# Antibody Fv variants against a Pasteurellaceae DUF1425 protein

This site on the DUF1425 domain-containing protein from Pasteurellaceae mixes two kinds of chemistry. Proline, tyrosine and valine offer surface that can be shielded from water, while nearby glutamine, histidine and backbone groups can form hydrogen bonds. A binder has to accommodate both across a short helix and the neighbouring loops and strands.

Target sequence: MMFKWVPFAIFSLFLTACGNNPQSYITGKSEPIVNIDAAINPYIEINAKSDSLSVKNVSQHPLQMVYKLFWYDKLGVSQSNDIEELGKNWQSLWLNAQEKQNISLVKPTIESENYRIYIKK

Starting antibody Fv: VH: EVQLVQSGAEVKKPGSSVKVSCKASGGNFRNAEISWVRQAPGQGLEWMGAIIVIKDYANYAQKFQGRVTITADESTSTAYMELSSLRSEDTAVYYCARHPSSSGGGWYWGQGTLVTVSS VL: NFMLTQPHSVSESPGKTVTISCTRSSGSITDDHVQWYQQRPGSAPTTVIYENNKRASGVPDRFSGSIDSSSNSASLTISGLKTEDEADYYCQSDDFDTFVEVFGGGTKLTVL

Modelled complex:
């Protein structure tokens, strides 16, 4: 009398992907907020990270733009007041066709944690 | 070197559509911006629109908005222009042109495609 | 959008100099770069001048481009005219605000 092992077909349920989001334990920095004016959005790519910010002109036209950085602490309190004392809210950005430039992330205060970039023509 | 080769001449009836192809070689097609420009017999150059390939974004001249569709296929390095609701006034040579990706030249033009609209 | 206006035709004798104008209707001619294209009969256009005054590769020194902000115009100047210069010439500029390309109406150059 020979017992033969029958292989069990294991149906793995793809559980998934639940739409749940257990984000209550996240301890990292928030992603920077990027606000691109609709008129220029098709012509640029922005790579915004907590420690780097770059803008690339993906068109074949030279682009003259302006941008503004707003800084916040970990509680969302604005840190940007000192920059306005320099007389300008908007910084110039000129990009030739296909040119990529890094934007300097100079924190206005030690408490500065996150930034928002606004960019337009 | 960039080269643009367009599809052959077409004869169309009023009310139909035409789709002209523009195959690019040389350079990086994904980084391309491709314009379409037409020229009616004895007339000047008329810009129709352009596509930024990497963004899959087309911008159109107001005159053609709603009748023209410009697309690109990265897998074949080919841009397309489709003009619908053709009229006899749409009889023209249709050019594709690639914008220069850096300084040092103007546009690179395809050879042109004659589209004749007649009943 | 702005328009670019060119004379319909110009003519001059071999060896002489011709200037083809390109006048911008609104905004400043200095706001956007101006290109110049040459088109011989039955052929696609080719670039002669780009970025206002730079010659495309292979274009002879006798072709030059210029900008005049006071008349709000660009000019293509061809010196030492040759019969091979007989062609249609187009100026072109972008509208930076709308990303539309604007062509002039074209100028037929006849070399008598």
């Amino acid at each position: 009398m020979m017992f033969k092992w029958v292989p069990f077909a294991i149906f793995s349920l793809f559980l998934t992907a639940c739409g749940n989001n257990p984000q209550s334990y996240i301890t990292g920095k928030s992603e920077p907020i990027v606000n691109i004016d609709a008129a220029i959005n098709p012509y640029i790519e922005i790579n915004a990270k907590s420690d780097s910010l770059s803008v690339k002109n993906v068109s074949q036209h030279p682009l003259q733009m302006v941008y503004k950085l707003f800084w916040y602490d970990k509680l969302g309190v604005s840190q940007s007041n000192d920059i306005e004392e320099l007389g300008k809210n908007w910084q110039s950005l000129w990009l030739n066709a296909q040119e990529k430039q890094n934007i300097s992330l100079v924190k206005p205060t030690i408490e500065s944690e996150n930034y928002r970039i606004y960019i337009k023509k | 070197e960039v080269q643009l080769v367009q599809s052959g001449a077409e004869v169309k009836k009023p009310g139909s559509s035409v789709k002209v192809s523009c195959k690019a070689s040389g350079g990086n097609f994904r980084n391309a911006e491709i314009s379409w420009v037409r020229q009616a017999p004895g007339q000047g150059l008329e810009w129709m629109g352009a596509i930024i390939v990497i963004k899959d974004y087309a911008n159109y001249a107001q005159k053609f908005q709603g009748r023209v569709t410009i697309t690109a296929d990265e897998s074949t390095s080919t841009a397309y222009m489709e003009l619908s609701s053709l009229r006899s006034e749409d009889t023209a040579v249709y050019y594709c042109a690639r914008h220069p990706s850096s300084s040092g030249g103007g546009w690179y033009w395809g050879q042109g495609t004659l589209v004749t609209v007649s009943s | 959008n702005f328009m670019l206006t060119q004379p319909h035709s110009v003519s001059e004798s071999p060896g002489k100099t011709v200037t083809i104008s390109c006048t911008r209707s609104s905004g400043s001619i200095t706001d956007d770069h101006v290109q110049w294209y040459q088109q011989r009969p039955g052929s696609a256009p080719t670039t002669v001048i780009y970025e206002n005054n730079k010659r495309a590769s292979g274009v002879p020194d006798r072709f030059s481009g210029s900008i005049d902000s006071s008349s709000n115009s660009a000019s293509l100047t061809i010196s030492g005219l040759k019969t091979e210069d007989e062609a249609d010439y187009y100026c072109q500029s972008d509208d930076f605000d709308t990303f539309v390309e604007v062509f002039g109406g074209g100028t037929k150059l006849t070399v008598l």

Every structure and binding outcome here comes from computation, with nothing measured by experiment. Binder residues are marked HC for the heavy chain or LC for the light chain, and numbering runs sequentially along each chain. Each trial makes one or more swaps in the reference, which is the best design so far and at first the starting Fv.

Trial 1. Glycine in place of HC Lys55 and isoleucine in place of HC Asn59, both in CDR-H2, reduce predicted binding. In the reference, the lysine lies against target Pro42 and Val58 and hydrogen-bonds to the backbone of target Ile44, while the asparagine only grazes target Tyr43. The variant cannot be placed reliably on the target, so its contacts are unknown. Losing the lysine side chain is a plausible cause, but the two swaps are not separated, and neither is kept.

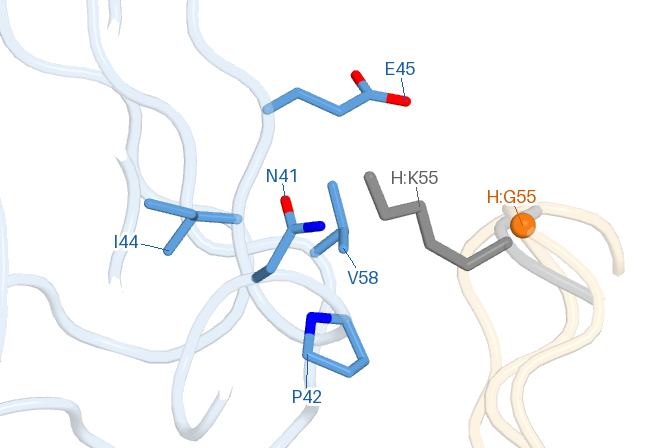
Glycine in place of HC Lys55 is overlaid on the reference pose near target Pro42, Ile44 and Val58, with the old side chain gray, the new residue orange and the target's residues blue. Throughout, dashed lines are the polar contacts of just the one model drawn; some don't hold up in repeat predictions, and the text doesn't count them.

Trial 2. With lysine in place of HC Ile54 and asparagine in place of HC Lys55, predicted affinity is lower. Both original CDR-H2 residues cover target Val58, and the variant has no dependable modelled pose. The pair may put a charge where a nonpolar contact was while shortening the reach toward the backbone of target Ile44. The reference stands.

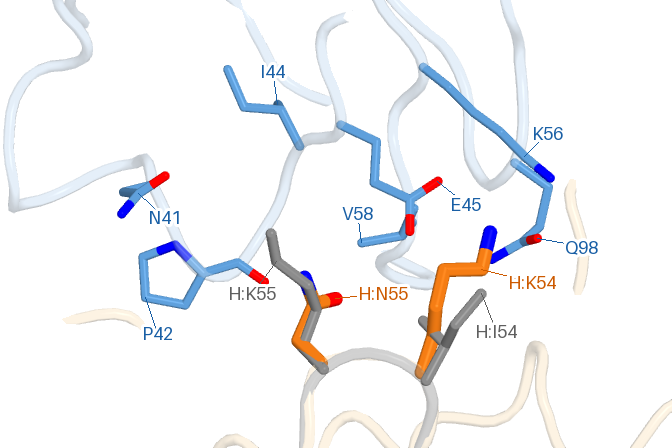
Lysine in place of HC Ile54 and asparagine in place of HC Lys55 are overlaid on the reference pose beside target Pro42, Ile44 and Val58.

Trial 3. Tryptophan in place of HC Ile52, together with asparagine in place of HC Ser101, lowers predicted affinity. The CDR-H2 isoleucine nestles against target Tyr43, Val58 and Ser59, whereas the CDR-H3 serine only brushes target Gln60 and Ala97. A bulky indole may not fit the isoleucine's space, although paired swaps and an uncertain pose leave that as an inference. Both are dropped.

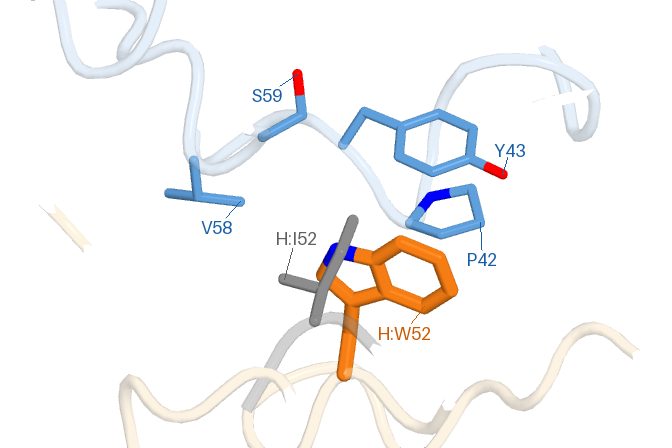
Tryptophan in place of HC Ile52 is shown with target Pro42, Tyr43, Val58 and Ser59.

Trial 4. Arginine goes in place of LC Phe99, and predicted binding is reduced. This CDR-L3 ring rests against target Tyr43, His61 and Leu63 in the reference. No trustworthy pose emerges for the variant, but a flexible, charged side chain is probably a poor substitute on this largely aromatic and aliphatic patch. Phenylalanine stays.

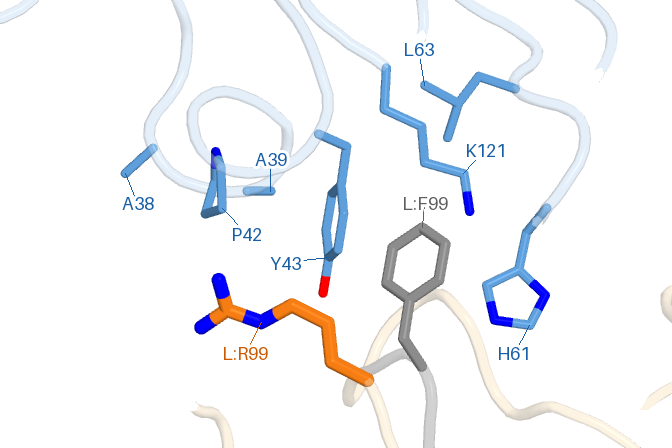
Arginine in place of LC Phe99 is shown among target Tyr43, His61, Leu63 and Lys121.

Trial 5. Phenylalanine in place of HC Asn31 and serine in place of HC Lys55 give lower predicted affinity. The CDR-H1 asparagine makes backbone hydrogen bonds to target Gln60 and Gln98, and the variant's placement is too uncertain to show whether these survive. Serine is probably too short to reproduce the lysine's contacts, though the new ring could also contribute. Neither swap carries forward.

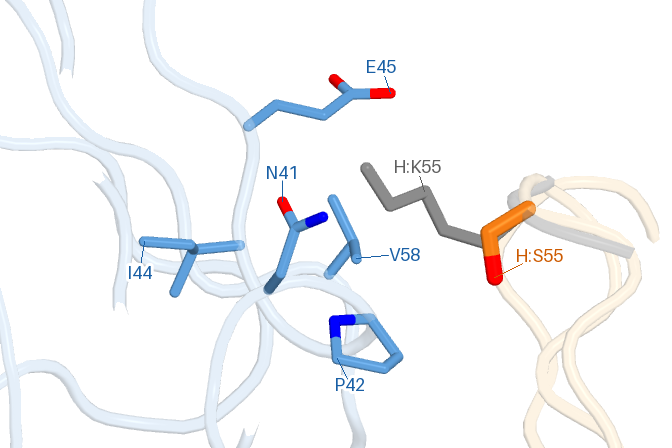
Serine in place of HC Lys55 is overlaid on the reference pose near target Pro42, Ile44 and Val58.

Trial 6. Valine in place of LC Phe99 reduces predicted binding. The modelling again settles on no reliable arrangement. Valine is nonpolar but small, so hydrophobicity alone appears insufficient: spanning target Tyr43, His61 and Leu63 may take the reach and flat face of a ring. The starting Fv remains the reference.

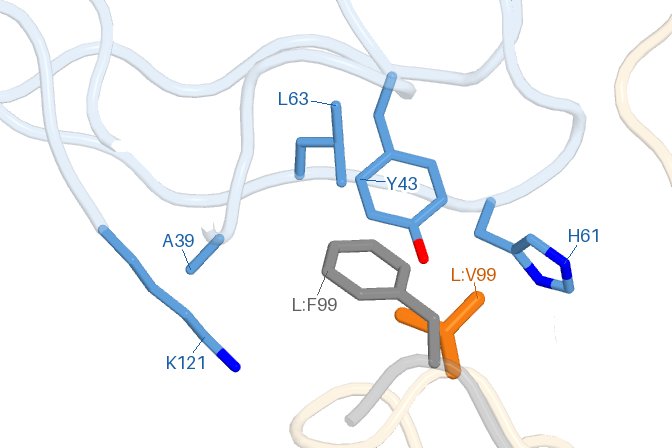
Valine in place of LC Phe99 is shown with target Tyr43, His61, Leu63 and Lys121.

Trial 7. With glutamine in place of HC Asn31, predicted binding is essentially unchanged. The backbone hydrogen bonds give way to glancing contact with target Lys56, Gln60 and Gln98. Elsewhere, the backbone bond to target Lys121 passes from LC Phe96 to LC Asp97, and HC Ile52 loses its contact with target Val58. The interface seems to tolerate this rearrangement, but the swap is not adopted.

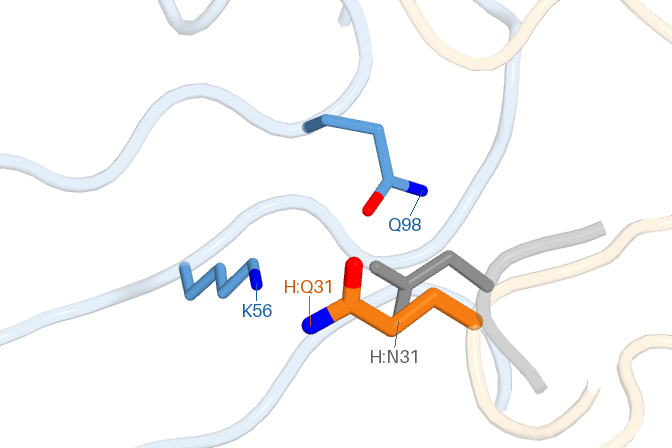
Glutamine in place of HC Asn31 appears beside target Lys56 and Gln98.

Trial 8. Glutamine in place of LC Asp94, in CDR-L3, leaves predicted affinity about the same. Like aspartate, it lies against target His61 and hydrogen-bonds to it, which suggests that the negative charge is dispensable. LC Phe96 shifts from target Pro62 to Gln64, HC Glu33 loses its bond to target His61, and HC Ile52 comes away from target Val58. The reference keeps aspartate.

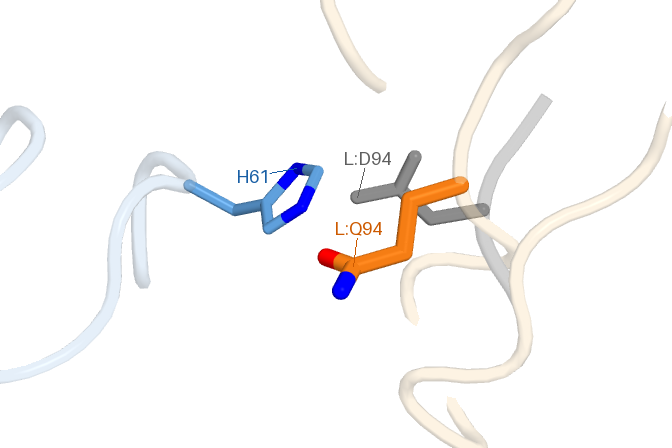
Glutamine in place of LC Asp94 appears beside target His61.

Trial 9. Tyrosine in place of LC Asp94 greatly improves predicted binding. It sits against target His61 without the hydrogen bond that aspartate makes. Also lost are the bond from HC Glu33 to target His61 and the contacts of HC Ile52 with target Val58 and LC Phe96 with target Pro62. These changes do not by themselves explain the gain, but a broad aromatic face may suit the histidine ring better than a small acid or an amide does. This variant becomes the reference.

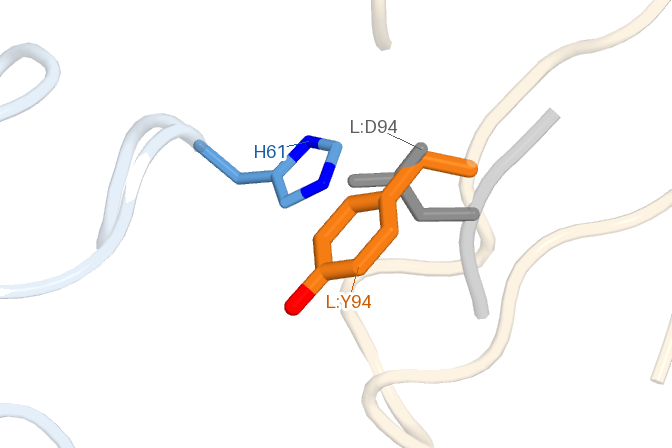
Tyrosine in place of LC Asp94 appears beside target His61.

Trial 10. With serine in place of LC Phe96, predicted affinity is higher. In the current reference, this CDR-L3 phenylalanine only skims target Lys121, whereas serine makes a backbone hydrogen bond to it. Phenylalanine makes such a bond in the starting Fv, so the smaller residue may help the loop regain it while removing an underused nonpolar ring. Serine joins LC Tyr94 in the reference.

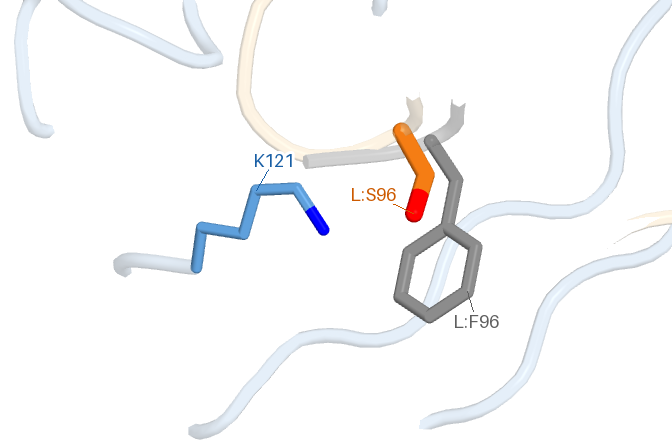
Serine in place of LC Phe96 is shown with target Lys121.

Trial 11. Serine in place of HC Asn31 and leucine in place of HC Pro100 together improve predicted binding. Serine keeps the backbone hydrogen bond to target Gln60. In CDR-H3, proline has only marginal contact with that glutamine, and leucine has no consistent target partner. The contacts offer no explanation; altered loop shape or flexibility is possible, and neither swap can be credited alone. Both carry forward.

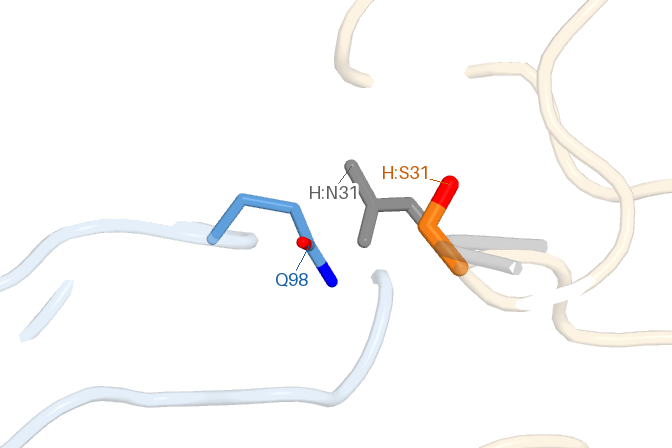
Serine in place of HC Asn31 is shown with target Gln98.

Trial 12. Glutamine goes in place of LC Phe99, and predicted affinity is lower. In this reference the ring lies against target Tyr43 and Lys121. Glutamine still meets the tyrosine and adds a hydrogen bond to it, but loses the contact with the lysine. The new bond apparently does not repay the loss of aromatic surface, and phenylalanine is retained.

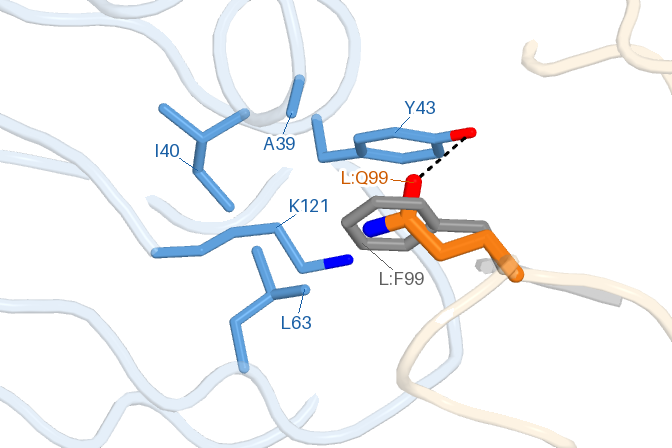
Glutamine in place of LC Phe99 is shown among target Ala39, Tyr43, Leu63 and Lys121.

Trial 13. Leucine in place of LC Tyr94 reduces predicted binding. Both side chains rest on target His61, and LC Phe99 even gains contact with target Leu63, so the contacts alone do not account for the drop. Taken with aspartate and glutamine at this position, the result suggests that the histidine prefers an aromatic neighbour. Tyrosine stays.

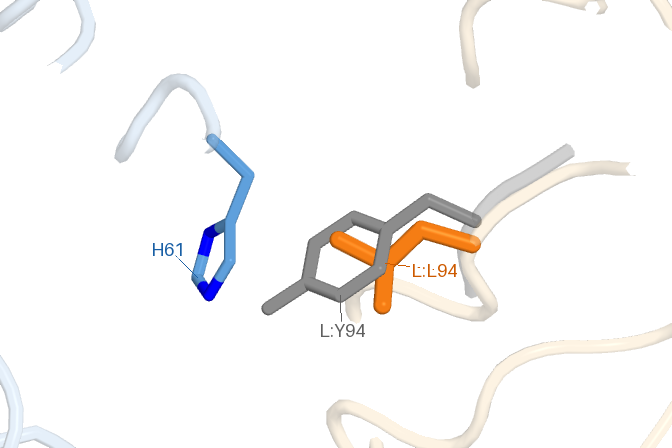
Leucine in place of LC Tyr94 appears beside target His61.

Trial 14. With valine in place of HC Tyr57, predicted affinity is lower. The CDR-H2 tyrosine covers both Pro42 and Tyr43 on the target's helix, while valine reaches only the proline. LC Phe99 picks up target Leu63, but this seems not to offset the thinner coverage of the helix. The swap is not kept.

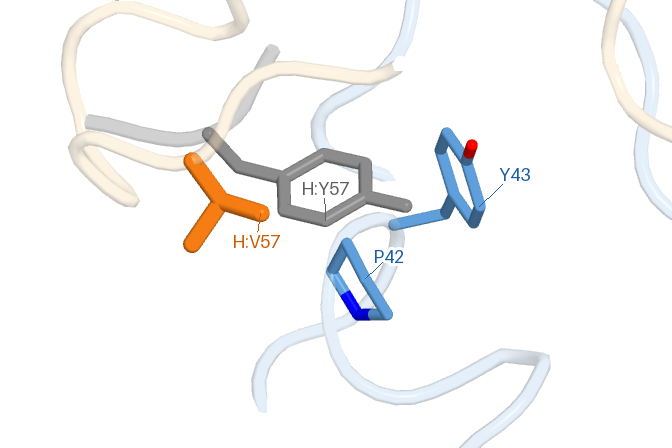
Valine in place of HC Tyr57 is shown with target Pro42 and Tyr43.

The best design overall is the variant from trial 11, which differs from the start by HC Ser31, HC Leu100, LC Tyr94 and LC Ser96. Its predicted binding is greatly improved over the starting Fv, and its interface is modelled with confidence.

Final Fv: VH: EVQLVQSGAEVKKPGSSVKVSCKASGGNFRSAEISWVRQAPGQGLEWMGAIIVIKDYANYAQKFQGRVTITADESTSTAYMELSSLRSEDTAVYYCARHLSSSGGGWYWGQGTLVTVSS VL: NFMLTQPHSVSESPGKTVTISCTRSSGSITDDHVQWYQQRPGSAPTTVIYENNKRASGVPDRFSGSIDSSSNSASLTISGLKTEDEADYYCQSYDSDTFVEVFGGGTKLTVL

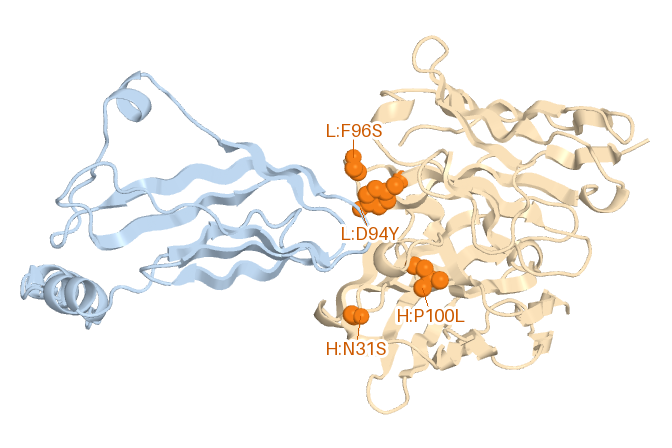
The whole final complex is shown with the target pale blue, the binder pale orange and the side chains that differ from the start as orange spheres.

Against this target, the predictions favor aromatic side chains at the main contacts: LC Tyr94 on target His61, LC Phe99 on target Tyr43 and Lys121, and HC Tyr57 on target Pro42 and Tyr43. They also favor a small serine at LC position 96, with its backbone bond to target Lys121, and HC Ser31 and Leu100 as a pair. Further support comes from HC Glu33 and His99 at target Gln60 and from LC Glu101 at target His61, though no trial varies these.

In CDR-H2, the predictions favor keeping aliphatic HC Ile52 and Ile54 and the long HC Lys55, which crosses target Pro42 and Val58 to bond with the backbone of target Asn41 and Ile44. That evidence rests on paired swaps, so it argues only tentatively against bulk at HC position 52, charge at 54 or a short residue at 55. The clearest thing to avoid is trading the rings of LC Tyr94, LC Phe99 or HC Tyr57 for non-aromatic side chains, even ones that stay hydrophobic or add a hydrogen bond.